The target is an HTH gntR-type domain-containing protein from Bacillota: MVMKLDFASATPIYQQIRDQIVQAVADGAFTDGDRLPTIRALASEAGINTMTVNKAYQLLKQEGYIITDRRNGAIVQCASGKKKAVERKVGKELELLAAEAKIAGISQEEFLQMCRKAYGGHQA

The starting binder is a nanobody, numbered sequentially along its chain: QLQLVESGGGLVQAGGSMRLSCAASRNPVGLIMGWHRQAPGKQRELVAKIFVGVESYADSVKGRFTISRDNTKNTVYLQMNSLKVEDTAVYYCAAYYLFASRFYWGQGTQVTVSS

All structures and outcomes here are model predictions, untested by experiment.

Q: True or false: relative to the starting design, F99N is predicted to favor binding.

A: False; predicted binding is about the same. In the binder's CDR3, Phe99 rests against target Lys4, Leu5 and Gln20. Asparagine keeps only Lys4, so the ring seems dispensable. The starting design remains the current lead.

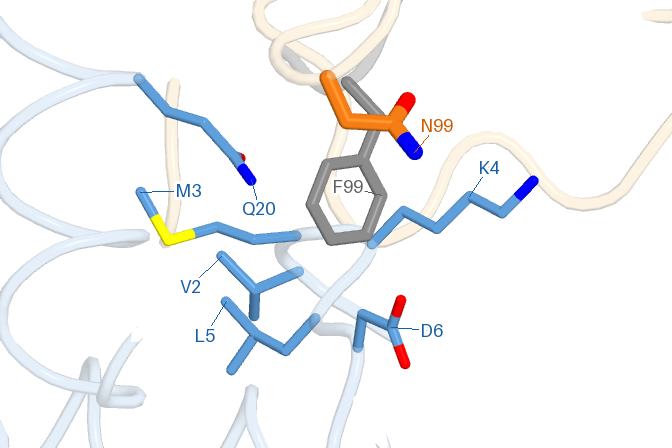
F99N near target Lys4, Leu5 and Gln20, with the old side chain gray, the new one orange and target residues blue. These views use one predicted model apiece and draw its polar contacts as dashes; the text counts only contacts that most of the models share.

Q: Does Y96L hurt predicted binding?

A: Yes, badly. Tyr96, in CDR3, lies against target Ala24, Asp27 and Ala29 and hydrogen-bonds to Asp27. Leucine offers neither ring nor hydroxyl, which may be why this candidate cannot be placed reliably on the target.

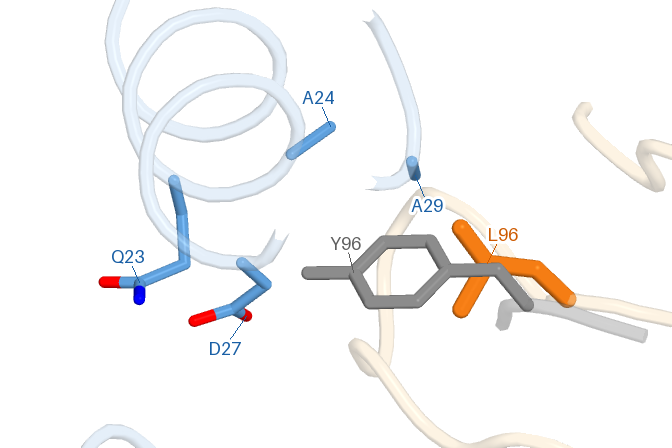
Y96L beside target Ala24, Asp27 and Ala29.

Q: With G30T+L31K+Y96V+F99L, is modelled binding tightened or loosened?

A: Greatly loosened, by the look of it. No dependable complex emerges. Binder Gly30 and Leu31, in CDR1, had little contact to lose, so removing Tyr96 is the natural suspect, though the mutations cannot be separated.

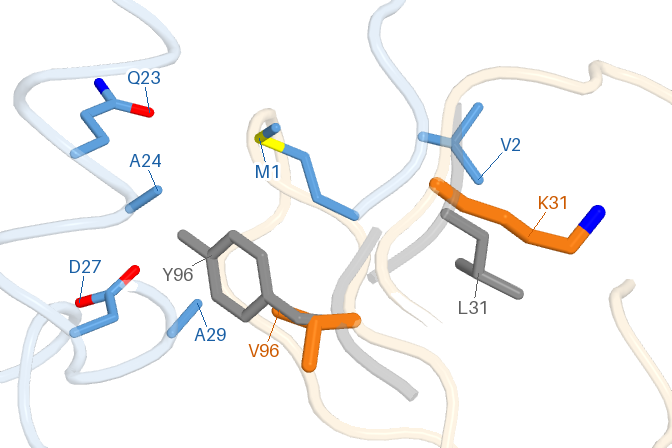
Y96V and L31K with target Met1, Val2, Asp27 and Ala29.

Q: Is the V29L+L31R+K49R+F103R candidate expected to bind better than the current lead?

A: No, it is predicted to be far poorer, and its placement is uncertain. In the current lead, Lys49 forms a salt bridge with target Asp34, while Phe103 covers target Asp27, Ala29, Gln123 and Ala124. Arginine might fit either site badly, but no single mutation can be blamed.

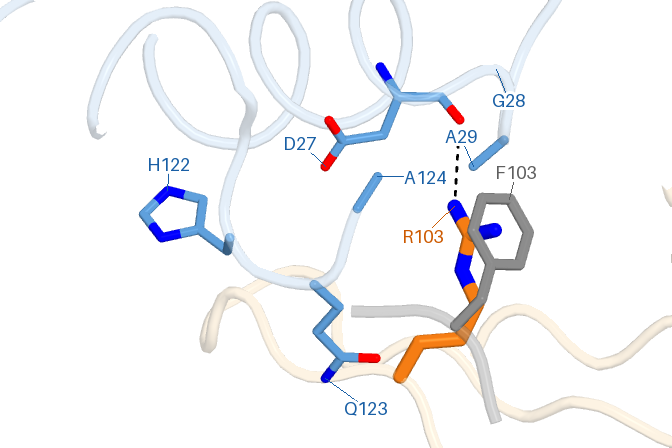
F103R among target Asp27, Ala29, Gln123 and Ala124.

Q: How does predicted affinity change with Y96R?

A: It falls sharply. Arginine could in principle pair with target Asp27, yet no convincing bound arrangement appears. A complementary charge seems a poor substitute for the tyrosine's fit.

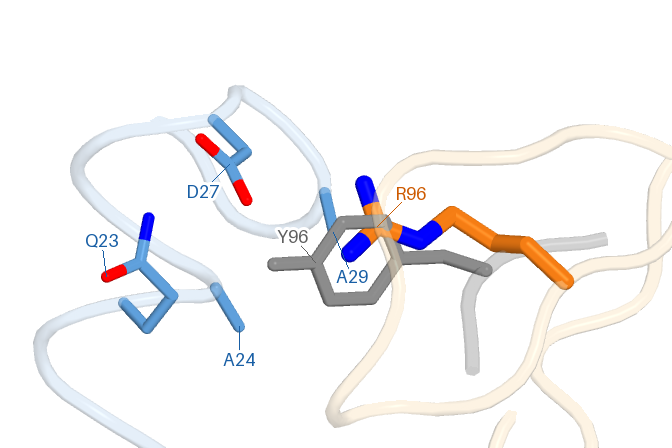
Y96R near target Ala24, Asp27 and Ala29.

Q: Does Y97K undermine the current lead's predicted binding?

A: No, it keeps pace. Binder Tyr97 only grazes target Val2, and lysine finds no lasting partner. Elsewhere the binder gains contacts with target Val2 and Ala29 and loses one with Glu45. The mutation is not kept.

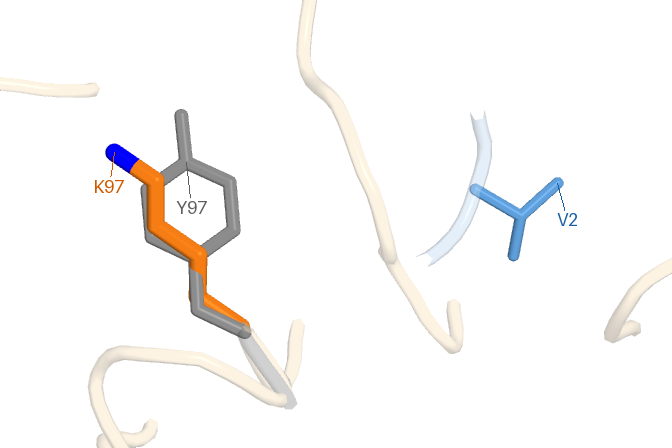
Y97K beside target Val2.

Q: True or false: relative to the current lead, Y96F would favor binding in the model.

A: False; it is predicted to disfavor binding. The ring still meets target Ala24, Asp27 and Ala29, but the hydrogen bond to Asp27 disappears, along with some contacts made by binder Ser101, Phe103 and Trp105. The penalty is milder than with leucine or arginine, suggesting that ring and hydroxyl both contribute.

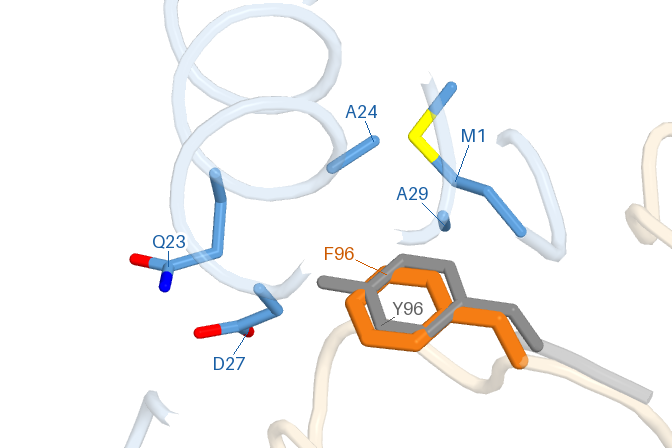
Y96F with target Ala24, Asp27 and Ala29.

Q: Does Y96N+F99E+S101T+F103L hurt computed binding?

A: Yes, severely. The candidate has no trustworthy bound structure. Three CDR3 rings vanish together, and although Phe99 seemed dispensable, losing Tyr96 and Phe103 plausibly strips the packing around target Asp27 and Ala29.

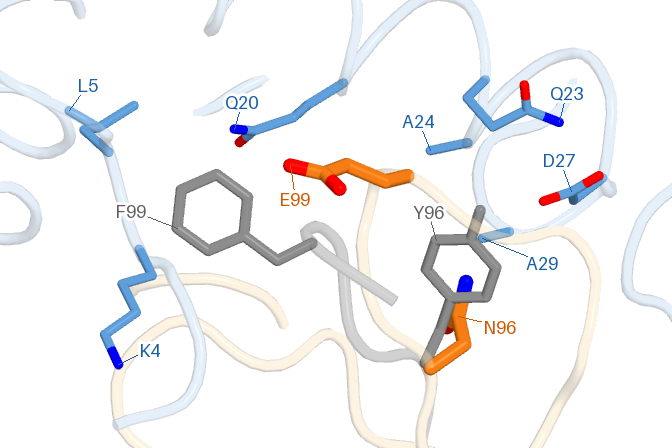
F99E and Y96N, overlaid on the earlier design's pose, near target Lys4, Gln20 and Asp27.

Q: With G53E, is predicted binding tightened or loosened?

A: Tightened, it appears. Gly53, in CDR2, had no steady partner. Glutamate forms a salt bridge with target Arg35, touches Pro37 and hydrogen-bonds to the Thr38 backbone, so its reach and charge seem to suit this loop. Binder Arg69 also pairs with target Glu45. This candidate becomes the current lead.

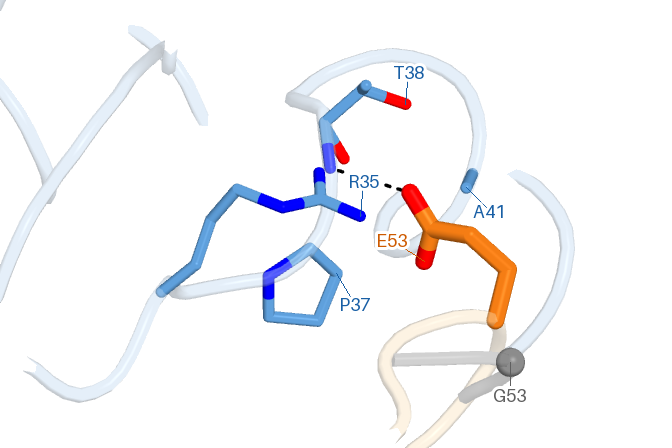
G53E beside target Arg35, Pro37 and Thr38.

Q: Is the V54W version a better predicted binder than the current lead?

A: No, a much poorer one. Binder Val54 sits against target Arg35 and Pro37. Tryptophan keeps both, touches Leu36 and hydrogen-bonds to its backbone. These contacts do not explain the loss.

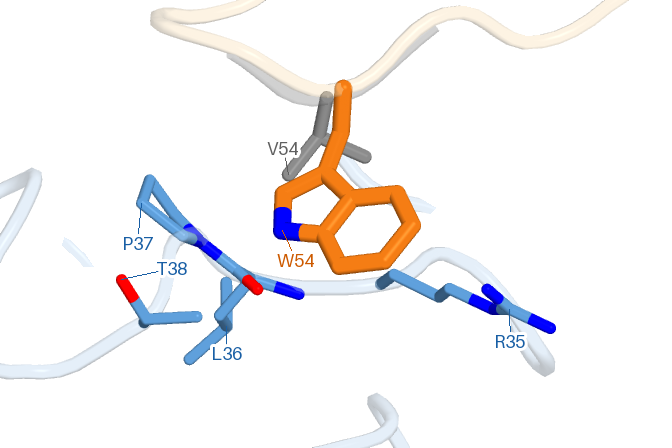
V54W near target Arg35, Leu36 and Pro37.

Q: What happens to predicted affinity with L31I+V54A+Y96G+Y97F?

A: It drops steeply. Binder Ile31 and Phe97 reach target Val2, and Ala54 still meets the loop around target Pro37. But Gly96 has no side chain to replace the tyrosine, and binder Phe103 loses target Asp27 and Ala124. Those losses probably outweigh the gains.

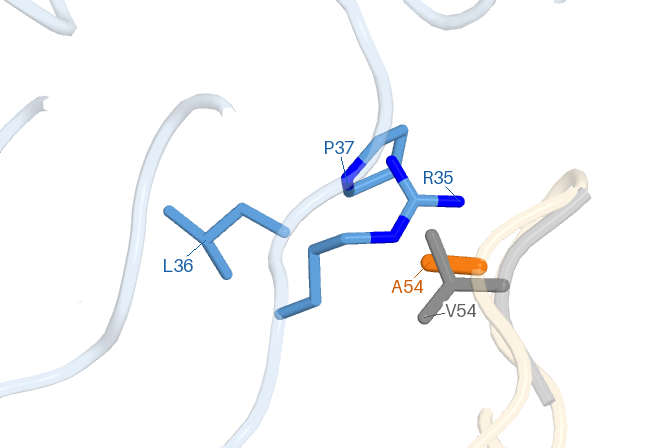
V54A with target Arg35, Leu36 and Pro37.

Q: Does Y96R+Y97L+S101G+F103D undermine the current lead's modelled binding?

A: Yes, heavily. Binder Arg96 does form a salt bridge with target Asp27 here, but loses Ala24, and binder Asp103 retains none of the phenylalanine's packing. Trading these rings for charges looks costly, though other mutations accompany them.

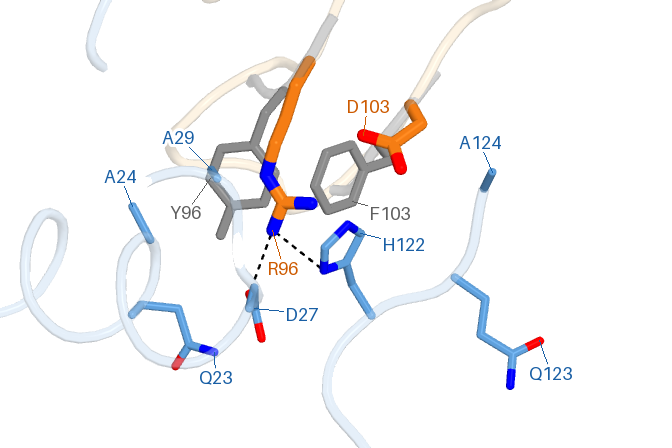
Y96R and F103D among target Ala24, Asp27, Ala29 and Ala124.

Q: True or false: with Glu53 now in the binder, F99N is expected to favor binding.

A: False; predicted binding is again essentially unaffected. Phenylalanine and asparagine both touch target Lys4 here, reinforcing the impression of a tolerant position. Phe99 stays.

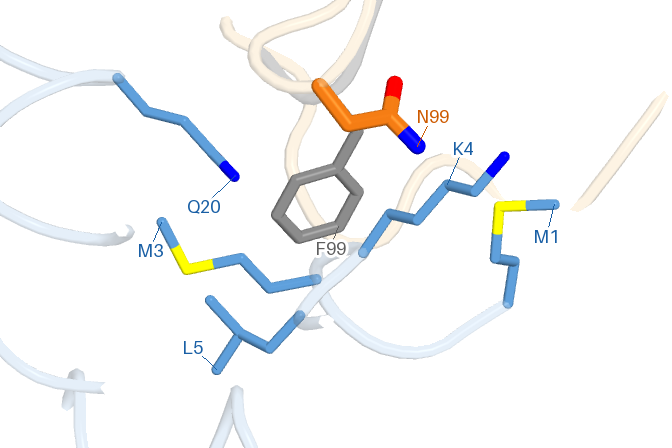
F99N beside target Met3, Lys4 and Leu5.

Q: Does G30V+K49Y+V52M+Y96E hurt predicted binding?

A: Yes, greatly. No reliable complex is found. Binder Tyr49 cannot preserve the salt bridge to target Asp34, and Glu96 would put a negative charge beside target Asp27. Either could contribute, as could the other mutations.

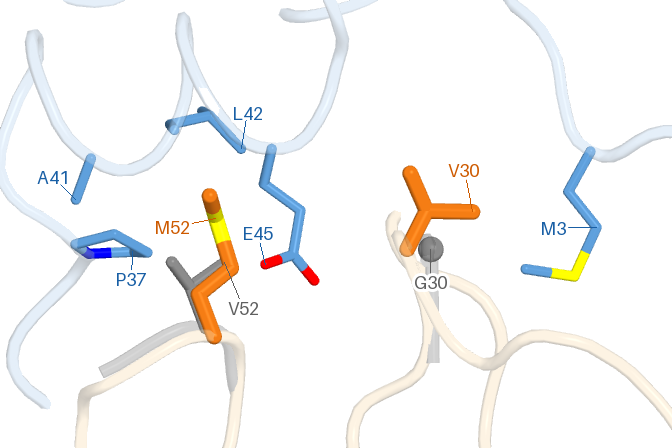
V52M and G30V, overlaid on the earlier design's pose, near target Pro37, Leu42 and Glu45.

Q: With G30L+Y96N+F99M+S101R, is computed binding tightened or loosened?

A: Loosened, by the look of it. Binder Asn96 retains only target Ala29, and binder Phe103 loses some packing. Meanwhile Leu30 reaches target Leu5 and Leu42, the Met99 backbone bonds to target Gln20, and Arg101 pairs with target Asp27. These additions may cushion the loss of the tyrosine.

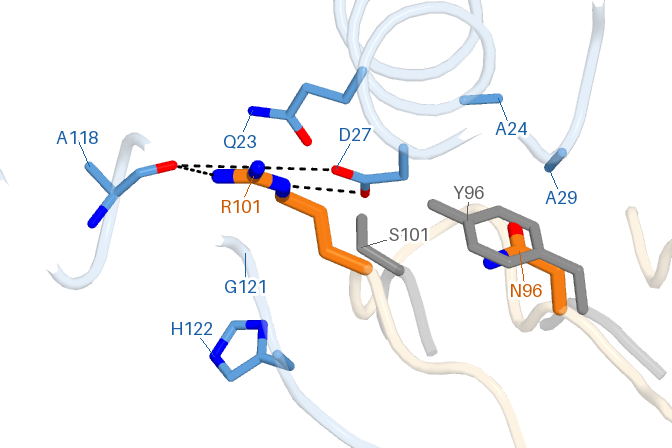
S101R and Y96N with target Gln23, Asp27, Ala29 and His122.

Q: Is the G30M candidate expected to be a better binder than the current lead?

A: Yes, it is predicted to be better. Gly30, in CDR1, merely brushed target Met3. Methionine lies against target Leu42 and Ala46, and its backbone hydrogen-bonds to Glu45; binder Phe51 also gains Leu42. A flexible nonpolar side chain seems to suit this helix face. This becomes the current lead.

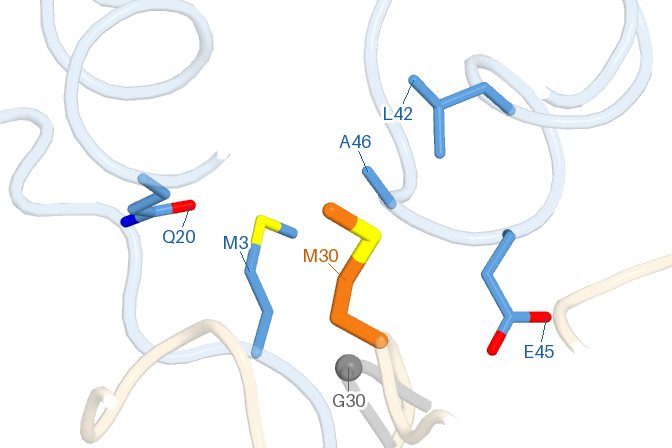
G30M near target Leu42, Glu45 and Ala46.

Q: What change in predicted affinity follows F51M+Y96Q+F99M+S101T?

A: It falls a long way. The binder cannot be positioned with confidence. Besides Tyr96, it gives up the Phe51 ring, which lay against target Phe30, Pro37 and Leu42, though that ring's separate worth is unknown.

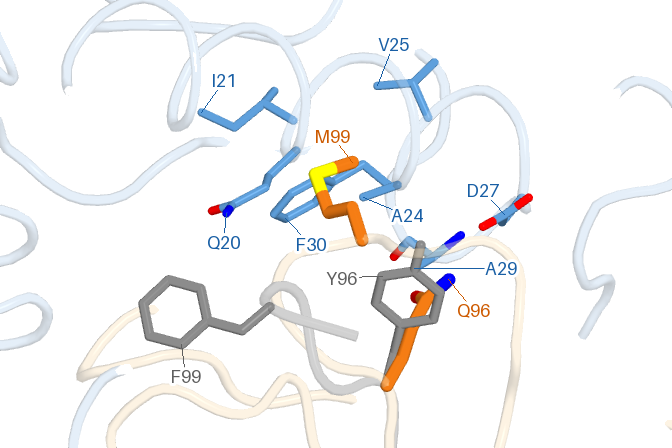
F99M and Y96Q, overlaid on the earlier design's pose, near target Gln20, Ala24 and Asp27.

Q: Does I32V+Y97D+A100E+F103W undermine the current lead's predicted binding?

A: No, it builds on it. Binder Glu100 forms a salt bridge with target Lys4, where alanine had no partner. Trp103 keeps target Ala29, Gln123 and Ala124 and hydrogen-bonds to the Asp27 backbone, as a phenylalanine ring cannot. Val32 keeps target Phe30 but loses Ala29, and Asp97 only skims target Lys4. The new polar contacts may explain the gain, though neither is isolated. All four mutations are kept.

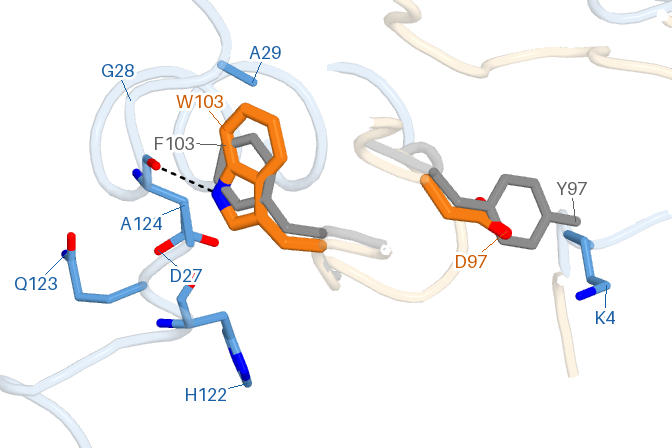
F103W and Y97D with target Lys4, Asp27, Ala29 and Gln123.

The best design overall carries G30M+I32V+G53E+Y97D+A100E+F103W and is predicted to bind far better than the start: QLQLVESGGGLVQAGGSMRLSCAASRNPVMLVMGWHRQAPGKQRELVAKIFVEVESYADSVKGRFTISRDNTKNTVYLQMNSLKVEDTAVYYCAAYDLFESRWYWGQGTQVTVSS

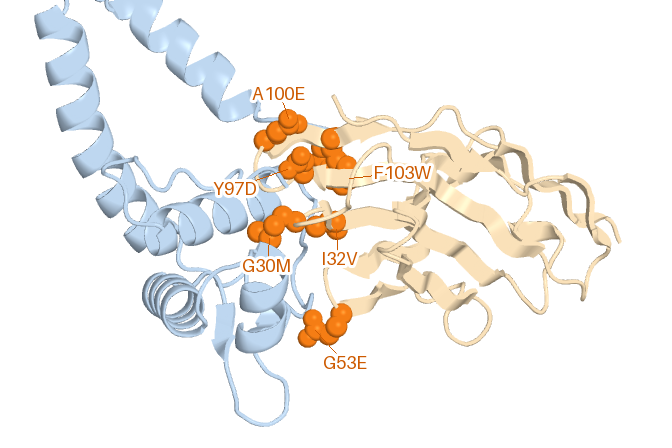
The final complex, with the target pale blue, the binder pale orange and side chains that differ from the start as orange spheres.

The predictions favor tyrosine at binder position 96, its ring against target Ala24 and Ala29 and its hydroxyl bonded to Asp27. They also favor methionine at 30, against target Leu42, and glutamate at 53, which keeps its bond to the target Thr38 backbone in the final complex, although the Arg35 salt bridge does not persist. Tryptophan at 103 and glutamate at 100 are supported only as part of a group. Binder Lys49 supplies a positive charge for target Asp34, and Phe51 and Val52 give nonpolar cover to target Pro37, though none was changed alone.

Binder positions 97 and 99 appear tolerant. The predictions argue against replacing Tyr96, even with phenylalanine, against tryptophan at 54 despite its added contacts, and, less certainly, against giving up the aromatic ring at 103.